# Nanobody variants against a Lachnospiraceae MarR regulator

The target is a MarR-family DNA-binding transcriptional regulator from Lachnospiraceae.

Target sequence: MDRFHHYLLRLYNVHKKINLKNFNNIGLSQGQPKIIELLLYNDGCSQKDLAKACELQPATMSALLKKMENDKLIHRVSENLSNGTHITRVFMTHIGKELAFQILEYVDQVEELCFNGFSNEEKEQCLIYLNRIYKNLQN

Starting nanobody, numbered sequentially along the chain: QVQLVESGGGLVQPGGRLRLSCAASGFTSTPYFMQWYRQSPGTERELVAAIALKYGITDYGDSVKGRFTISRDNAKTTVYLEMNSLKPEDTATYYCSARVNQQTYWGRGTQVTVSS

A model of the two together, with the target as the first chain:
């Protein structure tokens, strides 16, 4: 019970459960909140770049975007670059942008719950330690 | 306890400008995002502009993009709508809204009339 991996698994599972409940309340399924959040900062990026940033296979991204387009959360515009390359750019609708604001609200609320009773210094130090662990596990 | 107070509406000629203000008070925490909506008689309420207060990210209705600018003063928990190149079709009641703790609150509105 005192091992790091037990705490990590428990933390990950409870954090994931809360987020899934929150996103279901606004009609979003797994994978969609990350896409919407990413588009909030990168509206009009290519579908290929979006798949890379989300670490998803192209087919998985295509299926998610098709559903989101049917739900009127995004729209896509195909264009040909001057070098003959065909790309598809992904834009959020106004509905999608409002959902992005609601996603950020939920994310911030969960973060507030995580650090309830922490000082700002304690929170900062916790995040520094988590990043050091992450870097140790990354080559 | 919660109040949204719009101000700055009025009568203006086509091509003119106005600045609307919405002051939020009585909240225990800063609103997450604030919006301007407008409604003319016989129409549905339409989005004019939105801003996520923490991040400063904005959105604009298609009919006002390039002419209107939303901005914030987080120290006062106030948002502004700078309205330039006003047209008769901009005539409406303008409503402020704020989202706090997953609840949406509305102001009483301020009238904007664009007429020669």
């Amino acid at each position: 019970m005192d091992r790091f991996h037990h705490y990590l698994l428990r933390l990950y599972n409870v954090h994931k459960k809360i987020n899934l409940k929150n996103f279901n309340n606004i009609g979003l399924s797994q994978g969609q909140p990350k896409i919407i959040e990413l588009l909030l900062y990168n509206d009009g990026c290519s579908q290929k770049d979006l798949a890379k940033a989300c670490e998803l296979q192209p087919a998985t991204m295509s299926a998610l975007l098709k559903k989101m387009e049917n739900d009127k959360l995004i729209h896509r515009v195909s264009e040909n670059l001057s070098n003959g390359t065909h790309i598809t750019r992904v834009f959020m609708t106004h509905i999608g942008k409002e959902l992005a604001f609601q996603i950020l609200e939920y994310v911030d609320q969960v973060e507030e719950l995580c650090f309830n009773g922490f000082s700002n210094e304690e929170k900062e130090q916790c995040l520094i330690y988590l990043n050091r662990i992450y870097k140790n596990l990354q080559n | 306890q919660v109040q949204l107070v719009e101000s700055g509406g009025g009568l203006v000629q086509p091509g003119g400008r106005l600045r609307l203000s919405c002051a939020a008070s009585g909240f225990t925490s800063t609103p997450y995002f604030m919006q301007w909506y407008r409604q003319s008689p016989g129409t549905e309420r339409e989005l004019v502009a939105a801003i996520a207060l923490k991040y400063g990210i904005t959105d604009y209705g298609d009919s006002v993009k390039g002419r209107f600018t939303i901005s914030r003063d987080n120290a006062k928990t106030t948002v502004y709508l700078e309205m330039n190149s006003l047209k008769p079709e901009d005539t409406a009641t303008y409503y402020c809204s704020a989202r706090v703790n997953q609840q949406t609150y509305w102001g009483r509105g301020t009238q904007v009339t664009v007429s020669s």

All structures and outcomes here are computed rather than measured, and real binding may differ.

## Threonine in place of Ala52

The binder's Ala52, in CDR2, rests against target Phe101. The swap is favored by the calculation and gives the new working design. Threonine keeps that contact, perhaps filling the space more fully, and binder Gln35 gains a hydrogen bond to target Glu98.

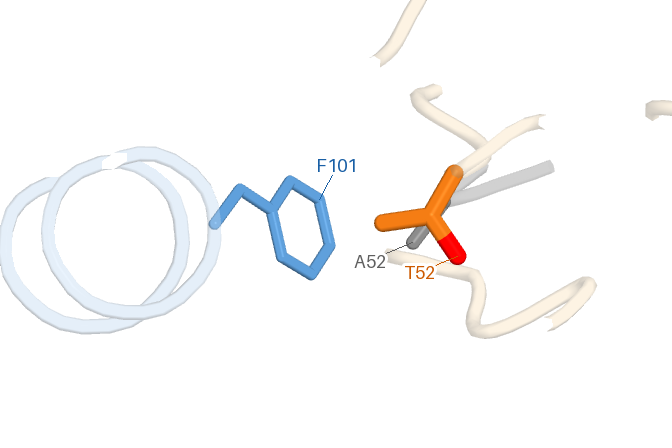
Threonine in place of Ala52 beside Phe101, with the old side chain gray, the new one orange and target residues blue. The close-ups each come from a single predicted structure, whose polar contacts are dashed; some don't hold up in repeat predictions, and the text doesn't count them.

## Arginine in place of Tyr32, threonine in place of Asp59

Tyr32 in CDR1 lies against target Leu104, Glu105 and Asp108, hydrogen-bonding to Asp108 and the Leu104 backbone. Asp59 in CDR2 hydrogen-bonds to target His94 and forms a salt bridge with Lys97. The variant is strongly disfavored, and no reliable complex emerges. Losing either the ring or the acid could be responsible.

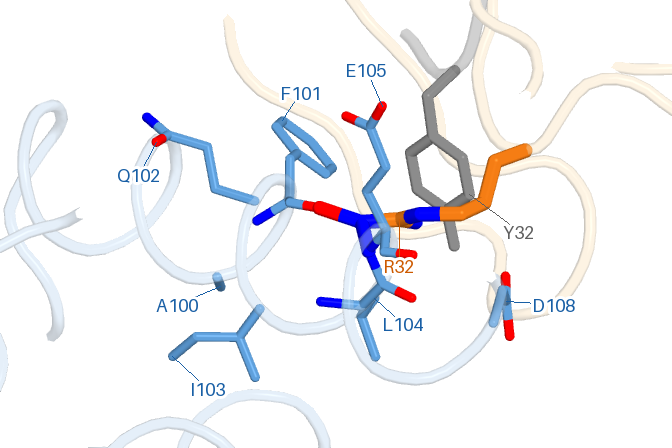
Arginine in place of Tyr32, near target Leu104, Glu105 and Asp108.

## Lysine in place of Tyr32, leucine in place of Gln102

This variant replaces the same ring along with the binder's CDR3 Gln102, which contacts target Glu105 and Tyr106 and hydrogen-bonds to Gln109. It is far inferior by the score, with no dependable placement. Despite the nearby acids, a flexible lysine may substitute poorly for a flat ring.

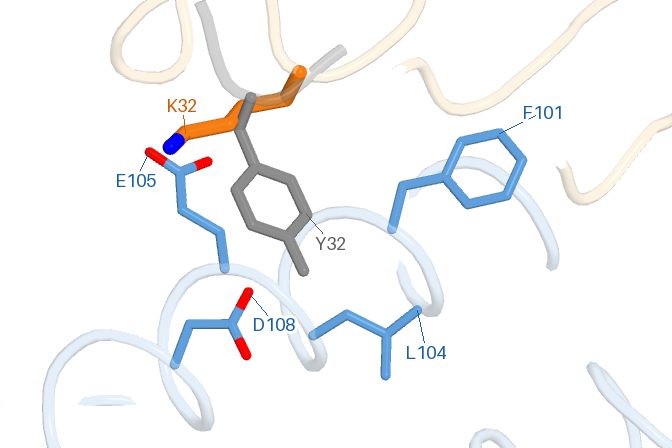
Lysine in place of Tyr32, near target Leu104, Glu105 and Asp108.

## Tyrosine in place of Phe33, asparagine in place of Gln102

Phe33 in CDR1 packs against target Glu98, Phe101 and Gln102, while the binder's own Gln102 reaches Glu105, Tyr106 and Gln109. The variant outperforms in silico and becomes the working design.

Tyr33 retains the packing and adds hydrogen bonds to target Glu98 and Gln102. Asn102 keeps its predecessor's partners and adds a hydrogen bond to Glu105. These gains apparently outweigh the hydrogen bonds lost from binder Gln35 and Tyr37 to Glu98, and from the Asn101 backbone to Glu105.

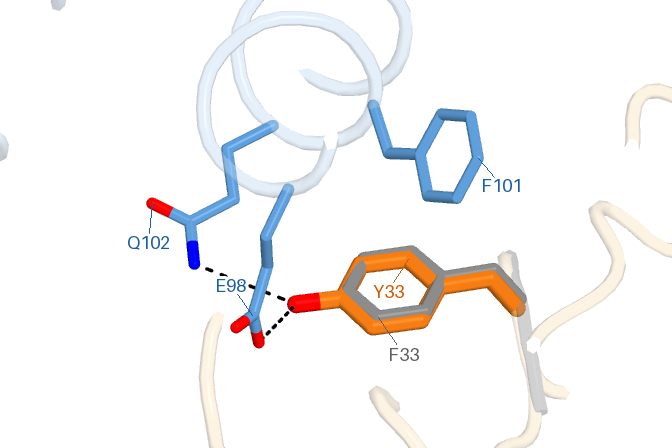
Tyrosine in place of Phe33, with target Glu98, Phe101 and Gln102.

## Tryptophan in place of Tyr33

Tyr33 supplies both packing and hydrogen bonds around target Glu98, Phe101 and Gln102. The swap is predicted to impair binding severely, leaving the complex uncertain. Tryptophan lacks the hydroxyl and is probably too broad for a site that accepts phenylalanine and tyrosine.

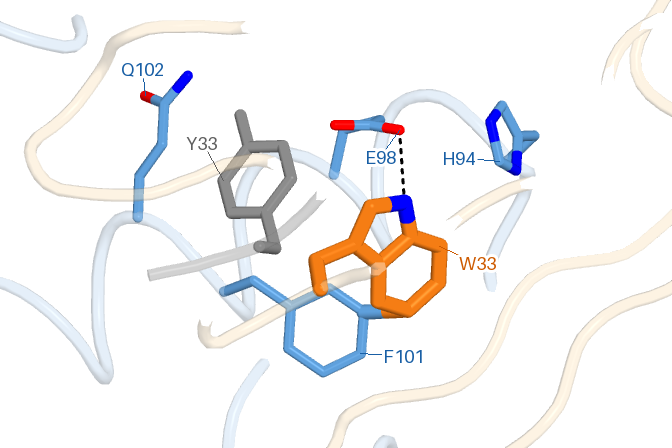
Tryptophan in place of Tyr33, near target Glu98, Phe101 and Gln102.

## Isoleucine in place of Thr52, glycine in place of Tyr55

In CDR2, Thr52 meets target Phe101, while Tyr55 covers Leu104 and Asp108 and hydrogen-bonds to the latter. The pair is predicted to be very damaging. Ile52 still meets Phe101, but Gly55 makes no lasting contact. Binder Lys54 also loses its salt bridge to Asp108, and Tyr33 its packing on Glu98. The missing ring is a plausible cause, though isoleucine may contribute.

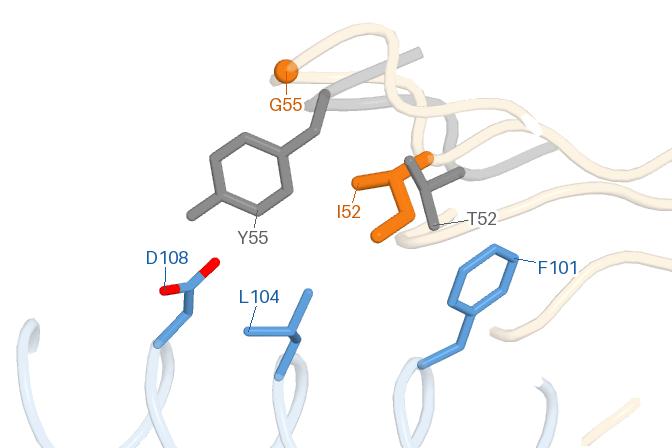
Isoleucine in place of Thr52 and glycine in place of Tyr55, with target Phe101, Leu104 and Asp108.

## Tryptophan in place of Thr52

Thr52 has just one target partner, Phe101. The variant underperforms badly in silico and finds no convincing orientation. The space beside Phe101 is probably too tight for a double ring.

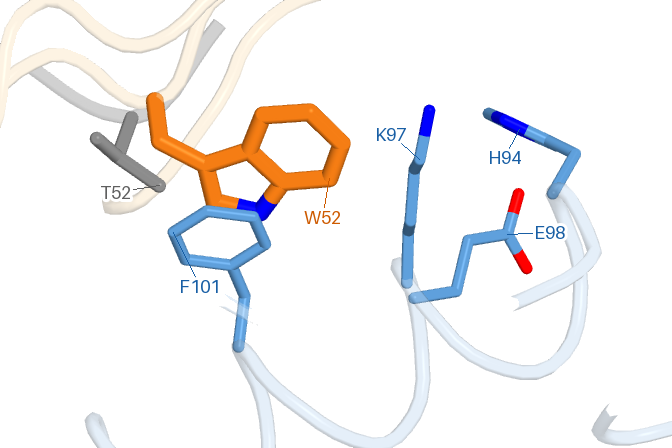
Tryptophan in place of Thr52, near target Lys97, Glu98 and Phe101.

## Leucine in place of Asn102

Asn102 hydrogen-bonds to target Glu105 and Gln109 and leans on Tyr106. The swap is predicted to be tolerated, with essentially no change, so the working design keeps asparagine. Leucine preserves the backbone bond to Glu105 and packs against all three residues, apparently offsetting the lost side-chain bonds. This points to Lys32 as the likelier problem in the earlier variant containing Leu102.

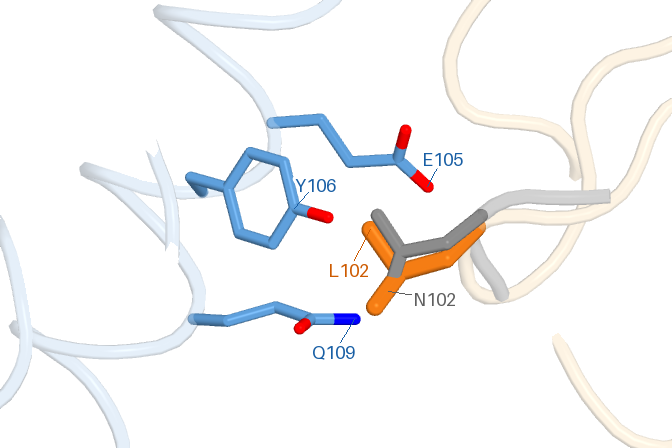
Leucine in place of Asn102, with target Glu105, Tyr106 and Gln109.

## Lysine in place of Tyr32, glutamate in place of Asp59

Tyr32 spans target Leu104, Glu105 and Asp108, and Asp59 engages His94 and Lys97. The calculation heavily disfavors this variant and cannot place it reliably. Glutamate preserves the charge at 59, so suspicion again falls on position 32, although the longer acid may also fit poorly.

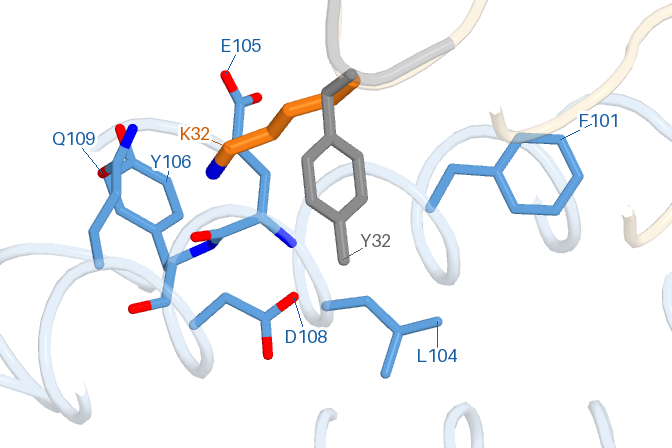
Lysine in place of Tyr32, overlaid on the working design's pose near target Leu104, Glu105 and Asp108.

## Methionine in place of Lys54, leucine in place of Arg99

Lys54 in CDR2 forms a salt bridge with target Asp108. Arg99 in CDR3 forms another with Glu105 and lies against target Gln102. These swaps are predicted to impair binding greatly, and no trustworthy arrangement results. Both remove a positive charge facing an acidic helix, which likely explains the decline.

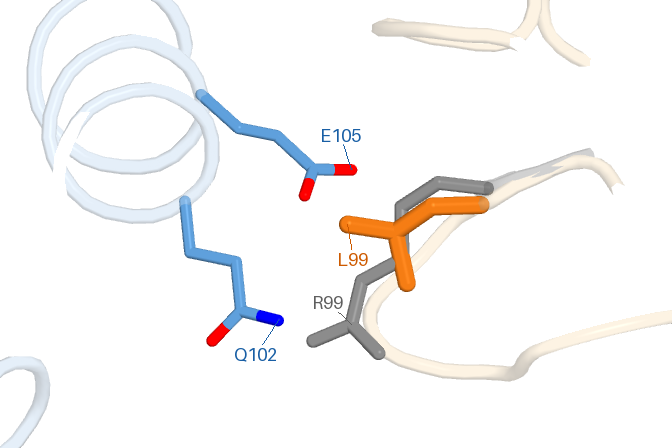
Leucine in place of Arg99, overlaid on the working design's pose near target Gln102 and Glu105.

## Threonine in place of Arg99, isoleucine in place of Asn101

Arg99 pairs with target Glu105, whereas the binder's nearby Asn101 only grazes Glu105 and Gln109. By the score the variant is much inferior, and its position on the target is unresolved. Arginine has more contacts to lose, making its removal the likelier cause.

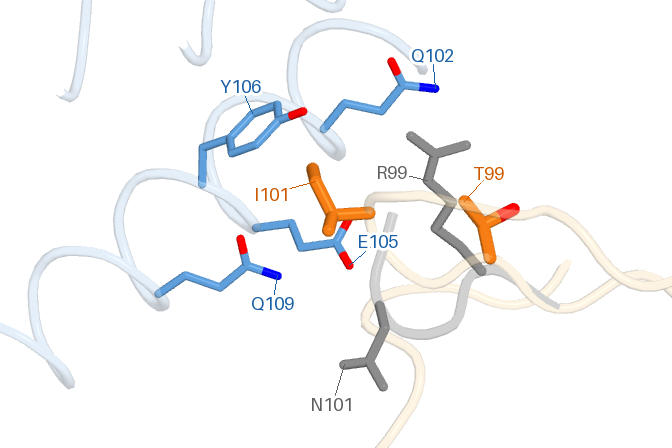
Threonine in place of Arg99 and isoleucine in place of Asn101, overlaid on the working design's pose near target Gln102, Glu105 and Gln109.

## Threonine in place of Arg99

Here Arg99, the partner of target Gln102 and Glu105, changes alone. The swap is predicted to be highly damaging. Thr99 makes no stable contact, binder Tyr33 lets go of target Gln102, and framework Asp62 loses its hydrogen bond to His94. New hydrogen bonds from binder Asn101 and Asn102 do not compensate, suggesting that arginine's reach and charge anchor this region.

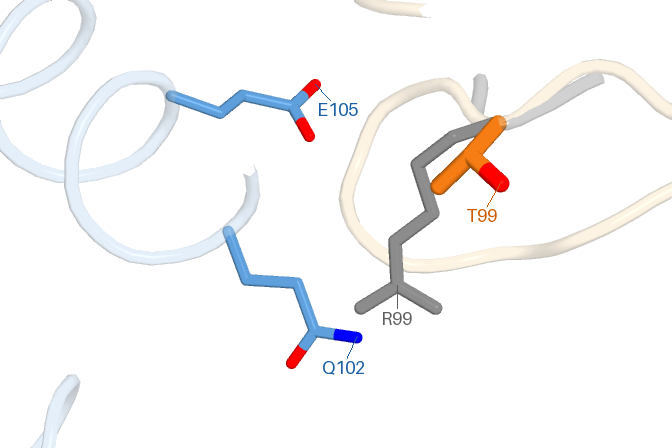
Threonine in place of Arg99, with target Gln102 and Glu105.

## Phenylalanine in place of Tyr32, valine in place of Thr52

Tyr32 packs and hydrogen-bonds along target Leu104, Glu105 and Asp108, and Thr52 adjoins Phe101. The combination is predicted to be advantageous and becomes the working design.

Phe32 keeps the packing without the hydrogen bonds, implying that the ring matters more than the hydroxyl. Val52 offers Phe101 a nonpolar surface of about threonine's size, and binder Asn101 regains its backbone bond to Glu105. Either swap could account for the gain.

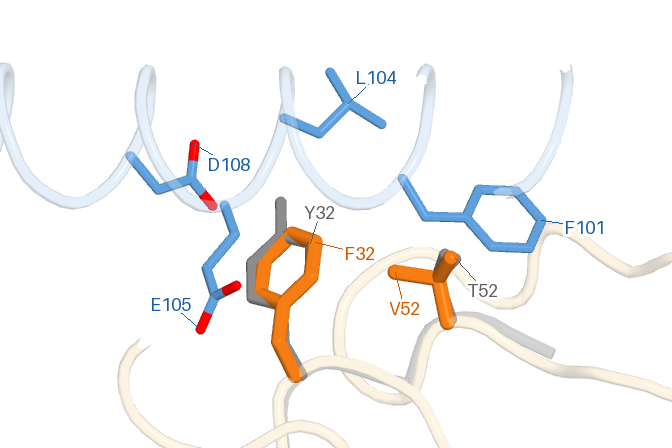
Phenylalanine in place of Tyr32 and valine in place of Thr52, with target Phe101, Leu104, Glu105 and Asp108.

## Histidine in place of Tyr55, threonine in place of Asn101

Tyr55 lies against target Asp108 and hydrogen-bonds to it, while the Asn101 backbone bonds to Glu105. This variant underperforms by a wide margin in silico. His55 keeps a hydrogen bond to Asp108 and touches Leu104, but Thr101 scarcely reaches Glu105. Although binder Asp59 gains a salt bridge with Lys97, Tyr33 loses its packing on Glu98 and its hold on target Gln102, suggesting a shift across the interface.

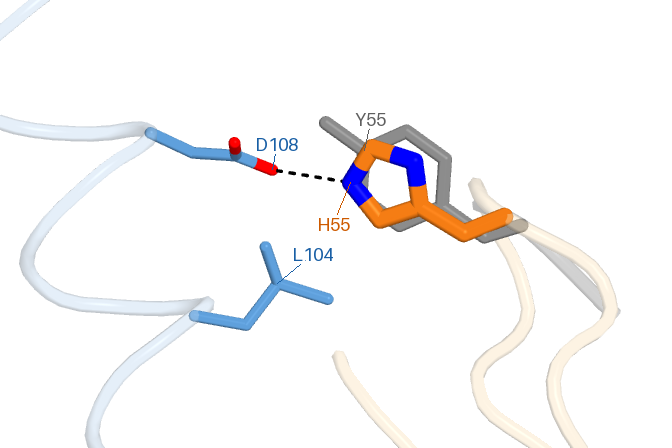
Histidine in place of Tyr55, with target Leu104 and Asp108.

## Serine in place of Tyr55, leucine in place of Asn102

Tyr55 engages target Asp108, and Asn102 meets Glu105, Tyr106 and Gln109. The calculation strongly disfavors the pair. Leu102 packs as it did before, but Ser55 has no persistent partner. Binder Tyr33 again loses contacts with target Glu98 and Gln102 as Asp59 pairs with Lys97. Since leucine alone was neutral, the short serine is probably responsible.

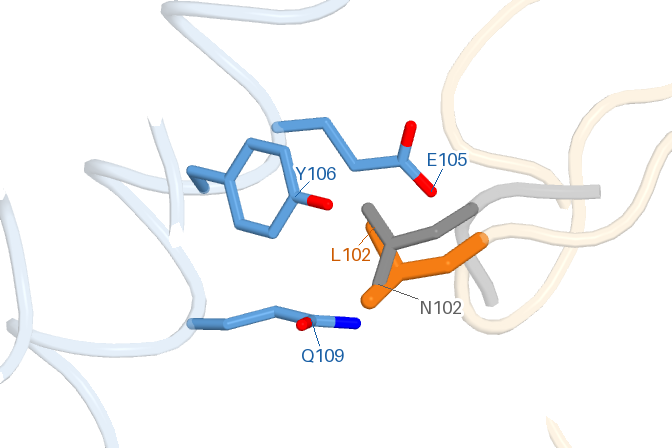
Leucine in place of Asn102, beside target Glu105, Tyr106 and Gln109.

## Arginine in place of Tyr33, asparagine in place of Thr58

Tyr33 contacts target Glu98, Phe101 and Gln102, while Thr58 in CDR2 merely brushes Lys97. The variant is predicted to impair binding sharply. Arg33 forms a salt bridge with Glu98 and keeps Phe101 but loses target Gln102, and Asn58 remains peripheral. Binder Asp59 gains contacts, whereas Leu47, Arg99 and Asn101 each lose one. A new charge pair seemingly cannot replace the tyrosine's fit.

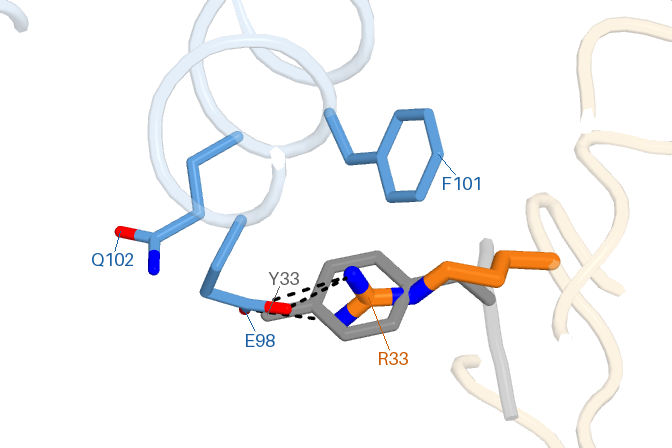
Arginine in place of Tyr33, with target Glu98, Phe101 and Gln102.

## The final design and what the target wants

The best design carries Phe32, Tyr33, Val52 and Asn102. It is far superior to the start by the score, and its interface is predicted with confidence.

Final sequence: QVQLVESGGGLVQPGGRLRLSCAASGFTSTPFYMQWYRQSPGTERELVAAIVLKYGITDYGDSVKGRFTISRDNAKTTVYLEMNSLKPEDTATYYCSARVNNQTYWGRGTQVTVSS

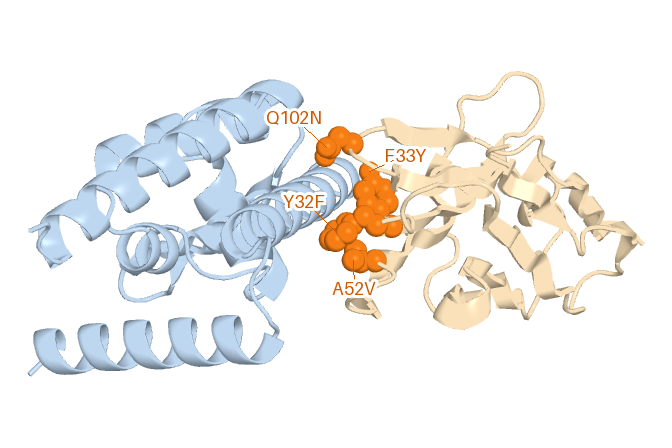
The final complex, with the target pale blue, the binder pale orange and side chains that differ from the start as orange spheres.

The predictions favor three aromatic binder residues along the target's helical surface: phenylalanine or tyrosine at 32 over Leu104 to Asp108, tyrosine at 33 against Glu98, Phe101 and Gln102, and tyrosine at 55 beside Asp108. Target Phe101 suits a compact neighbor at 52, such as valine or threonine. Binder position 102 accepts asparagine or leucine, both keeping a backbone bond to Glu105.

The calculations also favor keeping Arg99 opposite target Glu105. Lys54 facing Asp108 and Asp59 near His94 and Lys97 look worth retaining, though neither was changed alone. Tryptophan at 33 or 52 and threonine at 99 are each disfavored by themselves. On evidence from paired swaps, it also seems best to avoid smaller residues at 55 and positive charges in place of the rings at 32 and 33, even with target acids close by.